The target is a bacterial ester cyclase: MSVQASATMPGERLVTDLIAAWNTHDLDLAAAFFAPDCVNNDVALAQPQQGRAGIRRALAGYFQAIPDVTFTLSDLIVAGERAVALWTARGTHLGTLMNIPASGRHVTVRGVSTFTLQEGQITKADFIWDVAGLLRAIGLLPEL

The starting antibody Fv, with its heavy chain (HC) and light chain (LC) each numbered sequentially, is: VH: QVQLQESGPGLVKPSQTLSLTCSFSGFSLSTPRYGVGWIRQPSGKGLEWLAYIILKDFTGYNPSLKSRLTISKDTSKNQVSLKITSVTAADTAVYFCARLDHGYFDYWGQGTLVTVSS VL: DIQMTQSTSSLSASVGDRVTITCRASQRISDDVAWYQQKPGKAVKLLIYYTNKLQSGVPSRFSGSGSGTDYTLTISSLQQEDFATYFCQQLGPYVFTFGQGTKLEIK

All the structures and outcomes here are computed predictions, and none has been tested at the bench.

What happens with valine in place of HC Phe58, which rests against the target's Pro67 and Leu94, and glutamine in place of HC Gly103, which grazes the target's Thr92? Predicted affinity is lower, and the starting design remains the baseline. The mutant has no reliable pose, so contacts cannot explain the loss.

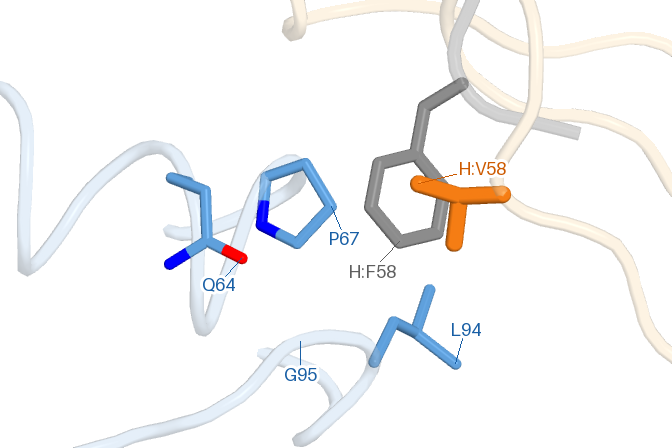
Valine in place of HC Phe58 near target Gln64, Pro67 and Leu94, with the old side chain gray, the new one orange and the target's residues blue. Only one of the repeated predictions is pictured each time, with dashes for its possible hydrogen bonds; only those that persist from model to model count as bonds in the text.

What about tyrosine in place of that same HC Phe58, with glutamine in place of LC Leu91, which lies against the target's His106? The modelled interaction gets stronger, and both substitutions enter the baseline. HC Tyr58 still covers target Pro67 and Leu94 and adds a hydrogen bond to the backbone of target Gln64, while LC Gln91 both touches and hydrogen-bonds to target His106. Nearby, LC Tyr94 gains hydrogen bonds to target Gly104 and meets target Leu94, which HC Tyr52 leaves. Each substitution seems to add a polar bond without giving up packing, though their contributions cannot be separated.

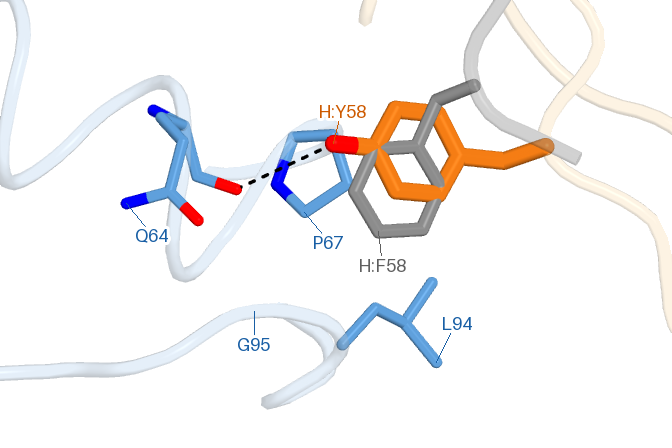
Tyrosine in place of HC Phe58, with target Gln64, Pro67 and Leu94.

HC Pro32 sits against the target's Thr24 and His25, so what does aspartate do in its place? It brings a large predicted loss, and proline stays. No dependable pose emerges, but one possibility is that a charge is poorly tolerated where a compact, nonpolar ring used to fit.

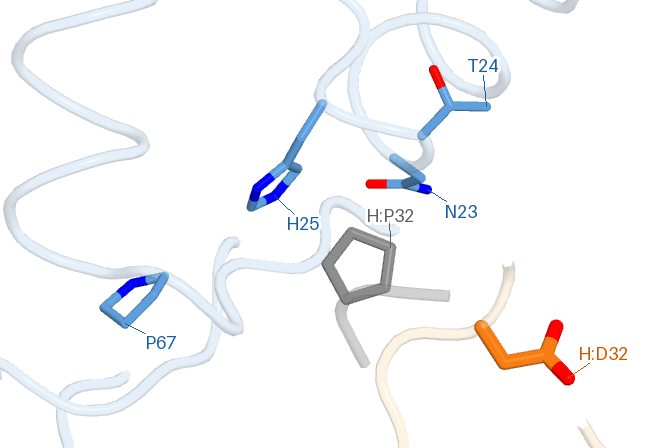
Aspartate in place of HC Pro32, overlaid on the baseline pose beside target Asn23, Thr24 and His25.

How does the design fare with alanine in place of HC Pro32 and glycine in place of LC Tyr50, which leans on target Arg90 and His106 and hydrogen-bonds to the latter? The modelled interaction gets weaker, and neither is kept. The pose shifts: HC Ala32 touches target His25 and Asp68 and forms a backbone-to-backbone hydrogen bond with target Asn23, while LC Gly50 makes no lasting contact. HC His102 also loses its packing against target Thr70. Either substitution could be responsible, perhaps by loosening its loop.

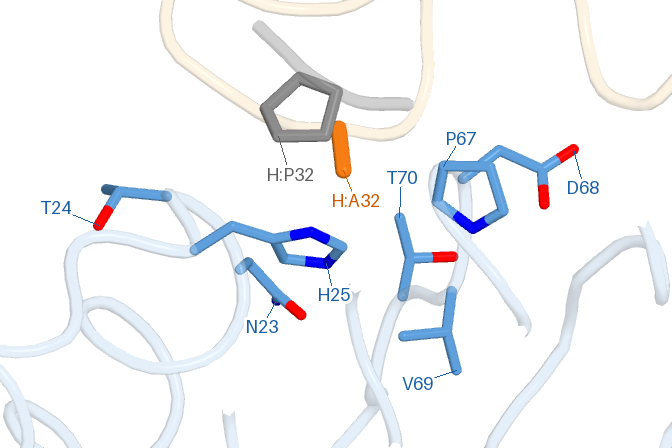
Alanine in place of HC Pro32, with target Asn23, Thr24, His25 and Asp68.

Suppose methionine goes in place of HC Pro32, and histidine in place of HC Arg33, which only brushes target Asp68 and Thr70: what then? Predicted affinity is much lower, so the baseline stands. The mutant cannot be placed with confidence. Losing proline's restraint on the backbone may matter, but the neighbouring substitution could matter too.

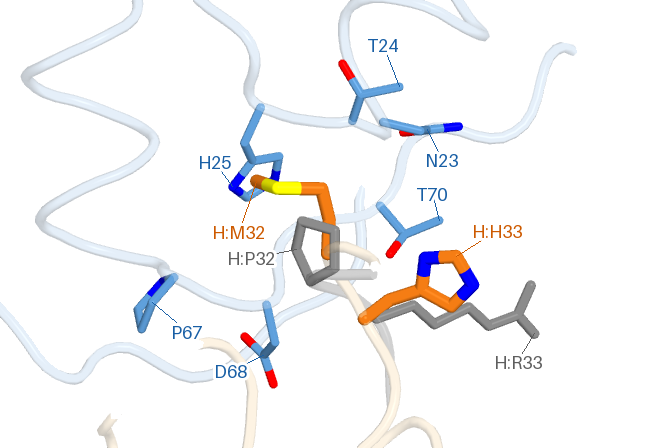
Methionine in place of HC Pro32 and histidine in place of HC Arg33, overlaid on the baseline pose near target Thr24, His25, Asp68 and Thr70.

HC His102 nestles among target Asp68, Thr70, Arg90 and His106, hydrogen-bonding to Thr70 and to the backbones of Asp68 and Arg90. LC Tyr94 lies along target Leu94, Ser103 and Gly104 and bonds to the backbones of target Ala102 and Gly104. What does arginine in place of each do? The modelled interaction gets far weaker, and both are discarded. There is no trustworthy pose to inspect, though long, charged side chains plausibly cannot reproduce the fit of these rings, and HC Arg102 might also be repelled by target Arg90.

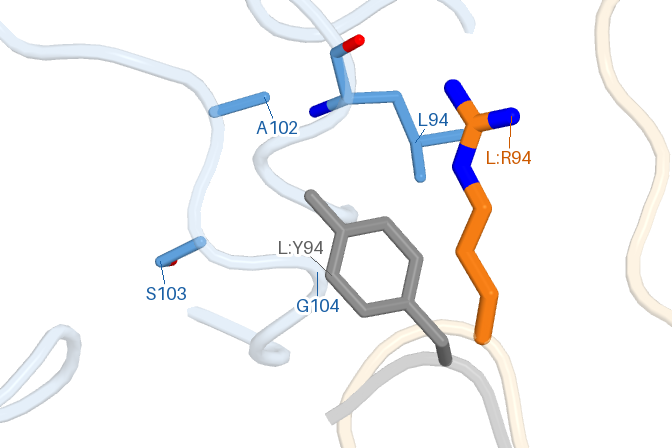
Arginine in place of LC Tyr94, overlaid on the baseline pose with target Leu94, Ala102, Ser103 and Gly104.

What of leucine in place of HC Pro32, beside target Thr24 and His25, together with asparagine in place of LC Gly92, which skims target Gly104? The predicted loss is large, and the baseline is unchanged. The binding geometry is too uncertain to show why. Proline and glycine both have unusual backbone preferences, so either replacement could reshape a loop.

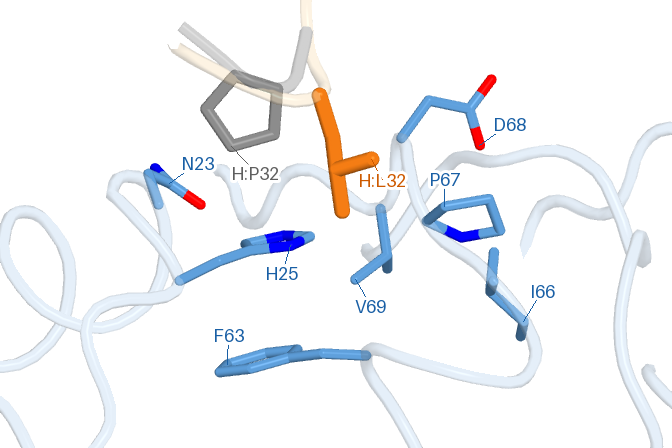
Leucine in place of HC Pro32, overlaid on the baseline pose near target Asn23, His25, Pro67 and Asp68.

And glutamate in place of HC Pro32, with tryptophan in place of LC Tyr94, the ring lying along target Ala102 to Gly104? Predicted affinity falls sharply, and neither goes forward. Without a credible pose, the cause is a guess. Glutamate brings the same charge that aspartate did, while tryptophan is bulkier than tyrosine and lacks its hydroxyl.

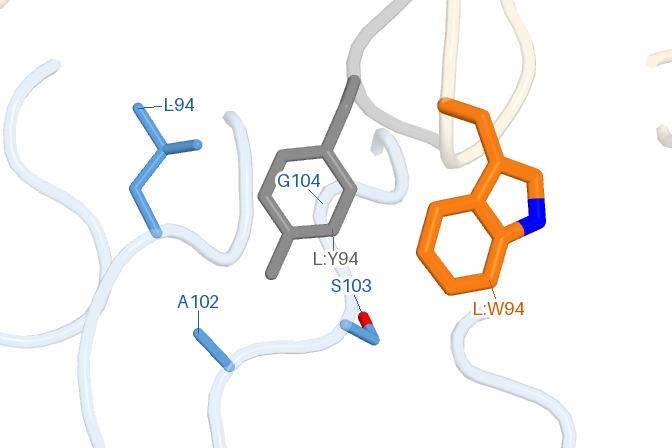
Tryptophan in place of LC Tyr94, overlaid on the baseline pose beside target Leu94, Ala102, Ser103 and Gly104.

Which way does the prediction move with leucine in place of that same LC Tyr94 and asparagine in place of LC Asp32, which scarcely reaches target His106? This mutant is a predicted loss and is set aside. LC Asn32 has no consistent partner on the target. LC Leu94 touches only target Gly104, without tyrosine's hydrogen bonds or wider packing, which is a likely cause, although the substitutions come as a pair.

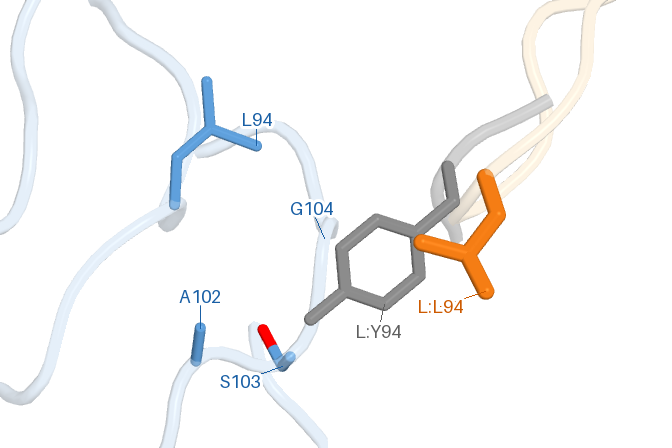
Leucine in place of LC Tyr94, with target Leu94, Ala102, Ser103 and Gly104.

Recall that HC His102 bonds to target Asp68, Thr70 and Arg90, and LC Gln91 to target His106. What follows from glutamate in place of HC His102 and threonine in place of LC Gln91? The modelled interaction becomes much weaker, leaving the baseline as it is. No convincing pose is found. Glutamate would put a negative charge near target Asp68 and ordinarily cannot donate side-chain hydrogen bonds as histidine can, but threonine may share the blame.

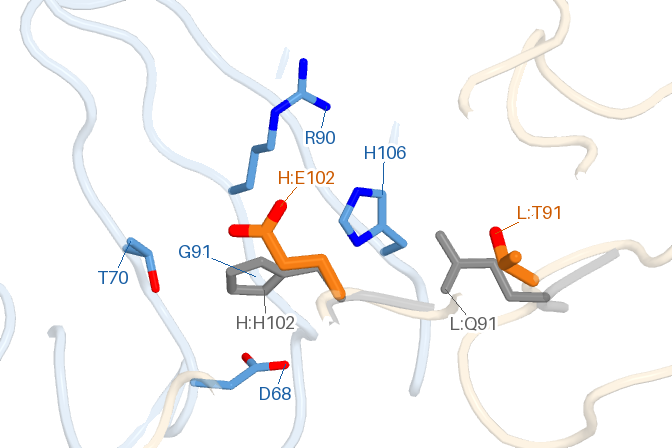
Glutamate in place of HC His102 and threonine in place of LC Gln91, overlaid on the baseline pose with target Asp68, Thr70, Arg90 and His106.

HC Leu55 makes no sustained contact with the target, so what comes of proline in its place? Predicted affinity is higher, and this mutant becomes the baseline. HC Pro55 settles against target Asp68, and its neighbour HC Lys56 now hydrogen-bonds to target His25 and touches target Pro67. Here a lone substitution earns the credit, probably because proline holds the loop in a shape that presents both residues to the target.

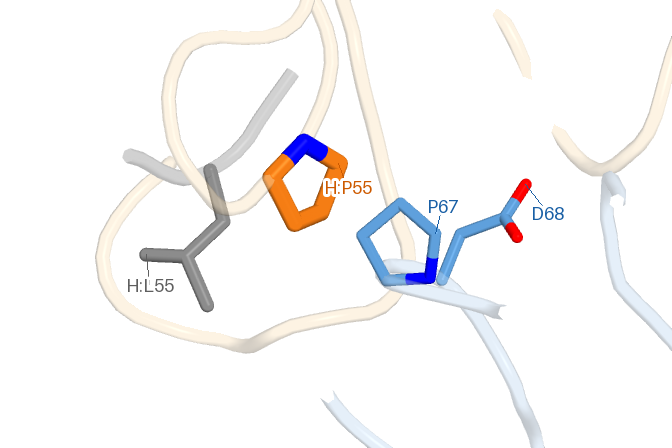
Proline in place of HC Leu55, with target Pro67 and Asp68.

What is the effect of histidine in place of LC Tyr50, which contacts target Arg90 and hydrogen-bonds to target His106? Predicted affinity is about the same, and the baseline keeps tyrosine. LC His50 has no persistent contact, so the contacts alone do not explain the tie. Tyrosine may contribute little here, which casts more suspicion on HC Ala32 in the earlier mutant that paired it with LC Gly50.

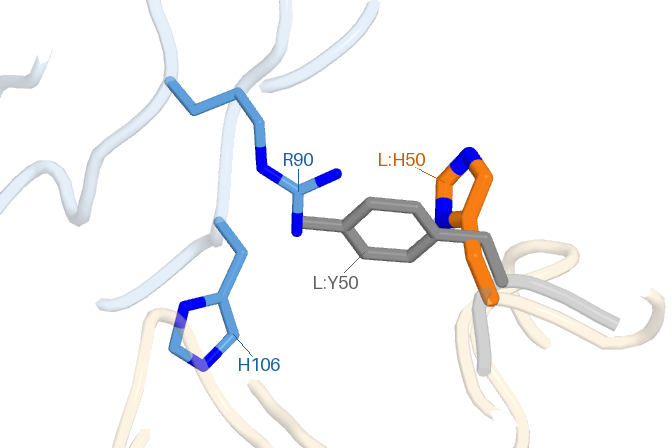
Histidine in place of LC Tyr50, with target Arg90 and His106.

HC Tyr58 covers target Pro67 and Leu94 and bonds to the backbone of target Gln64, while LC Gln91 now simply rests against target His106. What happens with glutamine in place of HC Tyr58 and leucine in place of LC Gln91? The answer is a large predicted loss, and both are dropped. HC Gln58 retains only target Pro67, LC Leu91 hardly meets target His106, and HC Pro55 and Lys56 lose their recently gained contacts. The aromatic ring may help seat that whole HC loop, though this pair does not isolate its role.

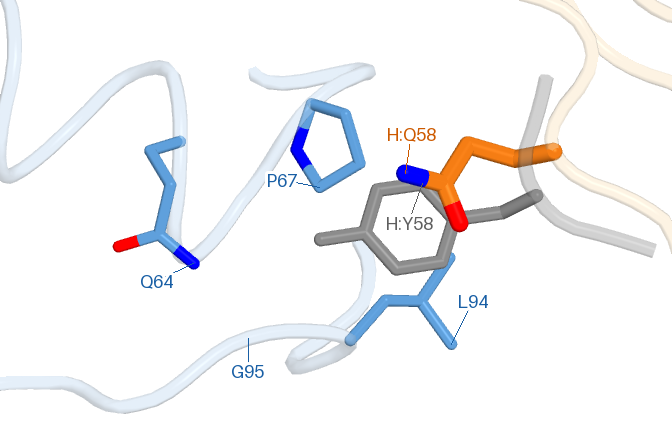
Glutamine in place of HC Tyr58, with target Gln64, Pro67 and Leu94.

How about glutamine alone in place of LC Tyr94, which spans target Leu94 and Ala102 to Gly104? The modelled interaction weakens, so tyrosine remains. LC Gln94 keeps its packing and backbone-to-backbone hydrogen bond with target Gly104, but loses tyrosine's other bonds and its contact with target Leu94 and Ser103. HC Pro32 also slips away from target Asn23. Since leucine loses much the same contacts, this site seems to favor a ring and a hydroxyl together.

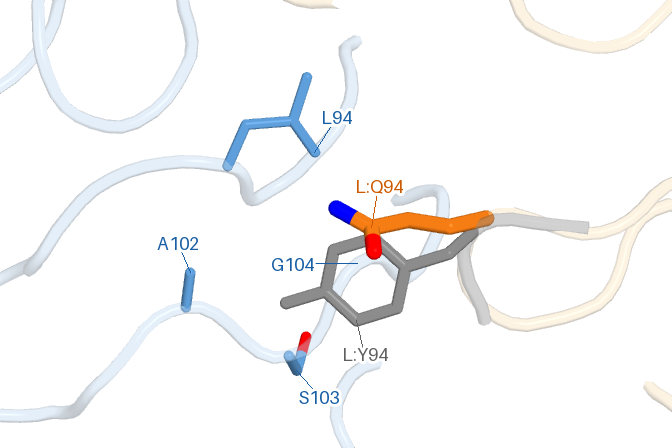
Glutamine in place of LC Tyr94, with target Leu94, Ala102, Ser103 and Gly104.

What does asparagine do in place of both LC Ser30, which has no regular target contact, and LC Gln91, which lies against target His106? The result is a predicted gain, and both join the baseline. LC Asn30 hydrogen-bonds to the backbone of target Ala137. LC Asn91 touches target His106 and bonds to it through both side chain and backbone. The backbone of HC Gly103 also bonds to that histidine, and LC Pro93 meets target Gly104. The shorter amide at LC 91 may let the loops draw closer, but the new bond from LC Asn30 could matter as much.

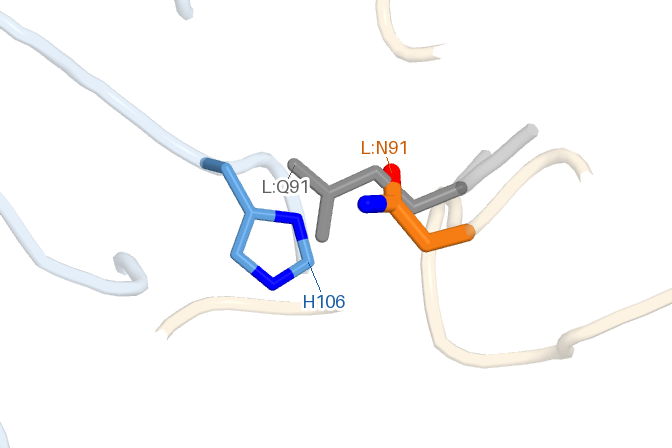
Asparagine in place of LC Gln91, with target His106.

That mutant is the best design overall, with far higher predicted affinity than the start. It carries HC Pro55, HC Tyr58, LC Asn30 and LC Asn91: VH: QVQLQESGPGLVKPSQTLSLTCSFSGFSLSTPRYGVGWIRQPSGKGLEWLAYIIPKDYTGYNPSLKSRLTISKDTSKNQVSLKITSVTAADTAVYFCARLDHGYFDYWGQGTLVTVSS VL: DIQMTQSTSSLSASVGDRVTITCRASQRINDDVAWYQQKPGKAVKLLIYYTNKLQSGVPSRFSGSGSGTDYTLTISSLQQEDFATYFCQQNGPYVFTFGQGTKLEIK

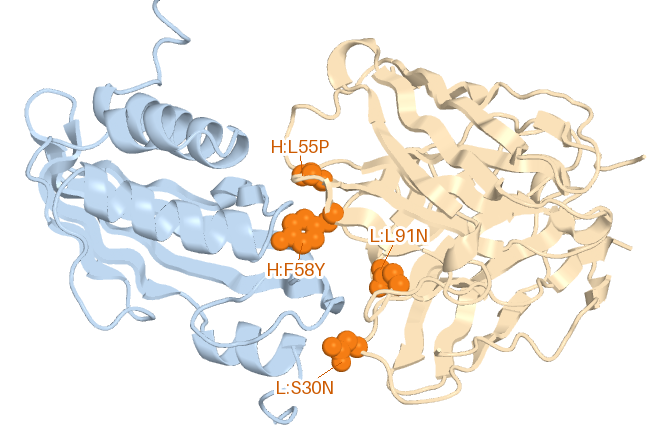
The whole final complex, with the target pale blue, the binder pale orange and the side chains that differ from the start as orange spheres.

So what does this target want from a binder? The predictions favor side chains that pack against it while hydrogen-bonding to its exposed backbone: tyrosine at HC 58 by target Gln64, Pro67 and Leu94, histidine at HC 102 among target Asp68, Thr70 and Arg90, and tyrosine at LC 94 along target Ala102 to Gly104. They favor small amides, tested together, at LC 91 and LC 30, facing target His106 and Ala137 respectively. They also favor compact, rigid proline at HC 55 and HC 32, whereas LC 50 tolerates histidine as well as tyrosine.

The predictions argue against aspartate at HC 32 and glutamine at LC 94. With less certainty, because the evidence comes from paired substitutions, they also discourage the other replacements tried at those positions, arginine or glutamate at HC 102, and the loss of the aromatic ring at HC 58.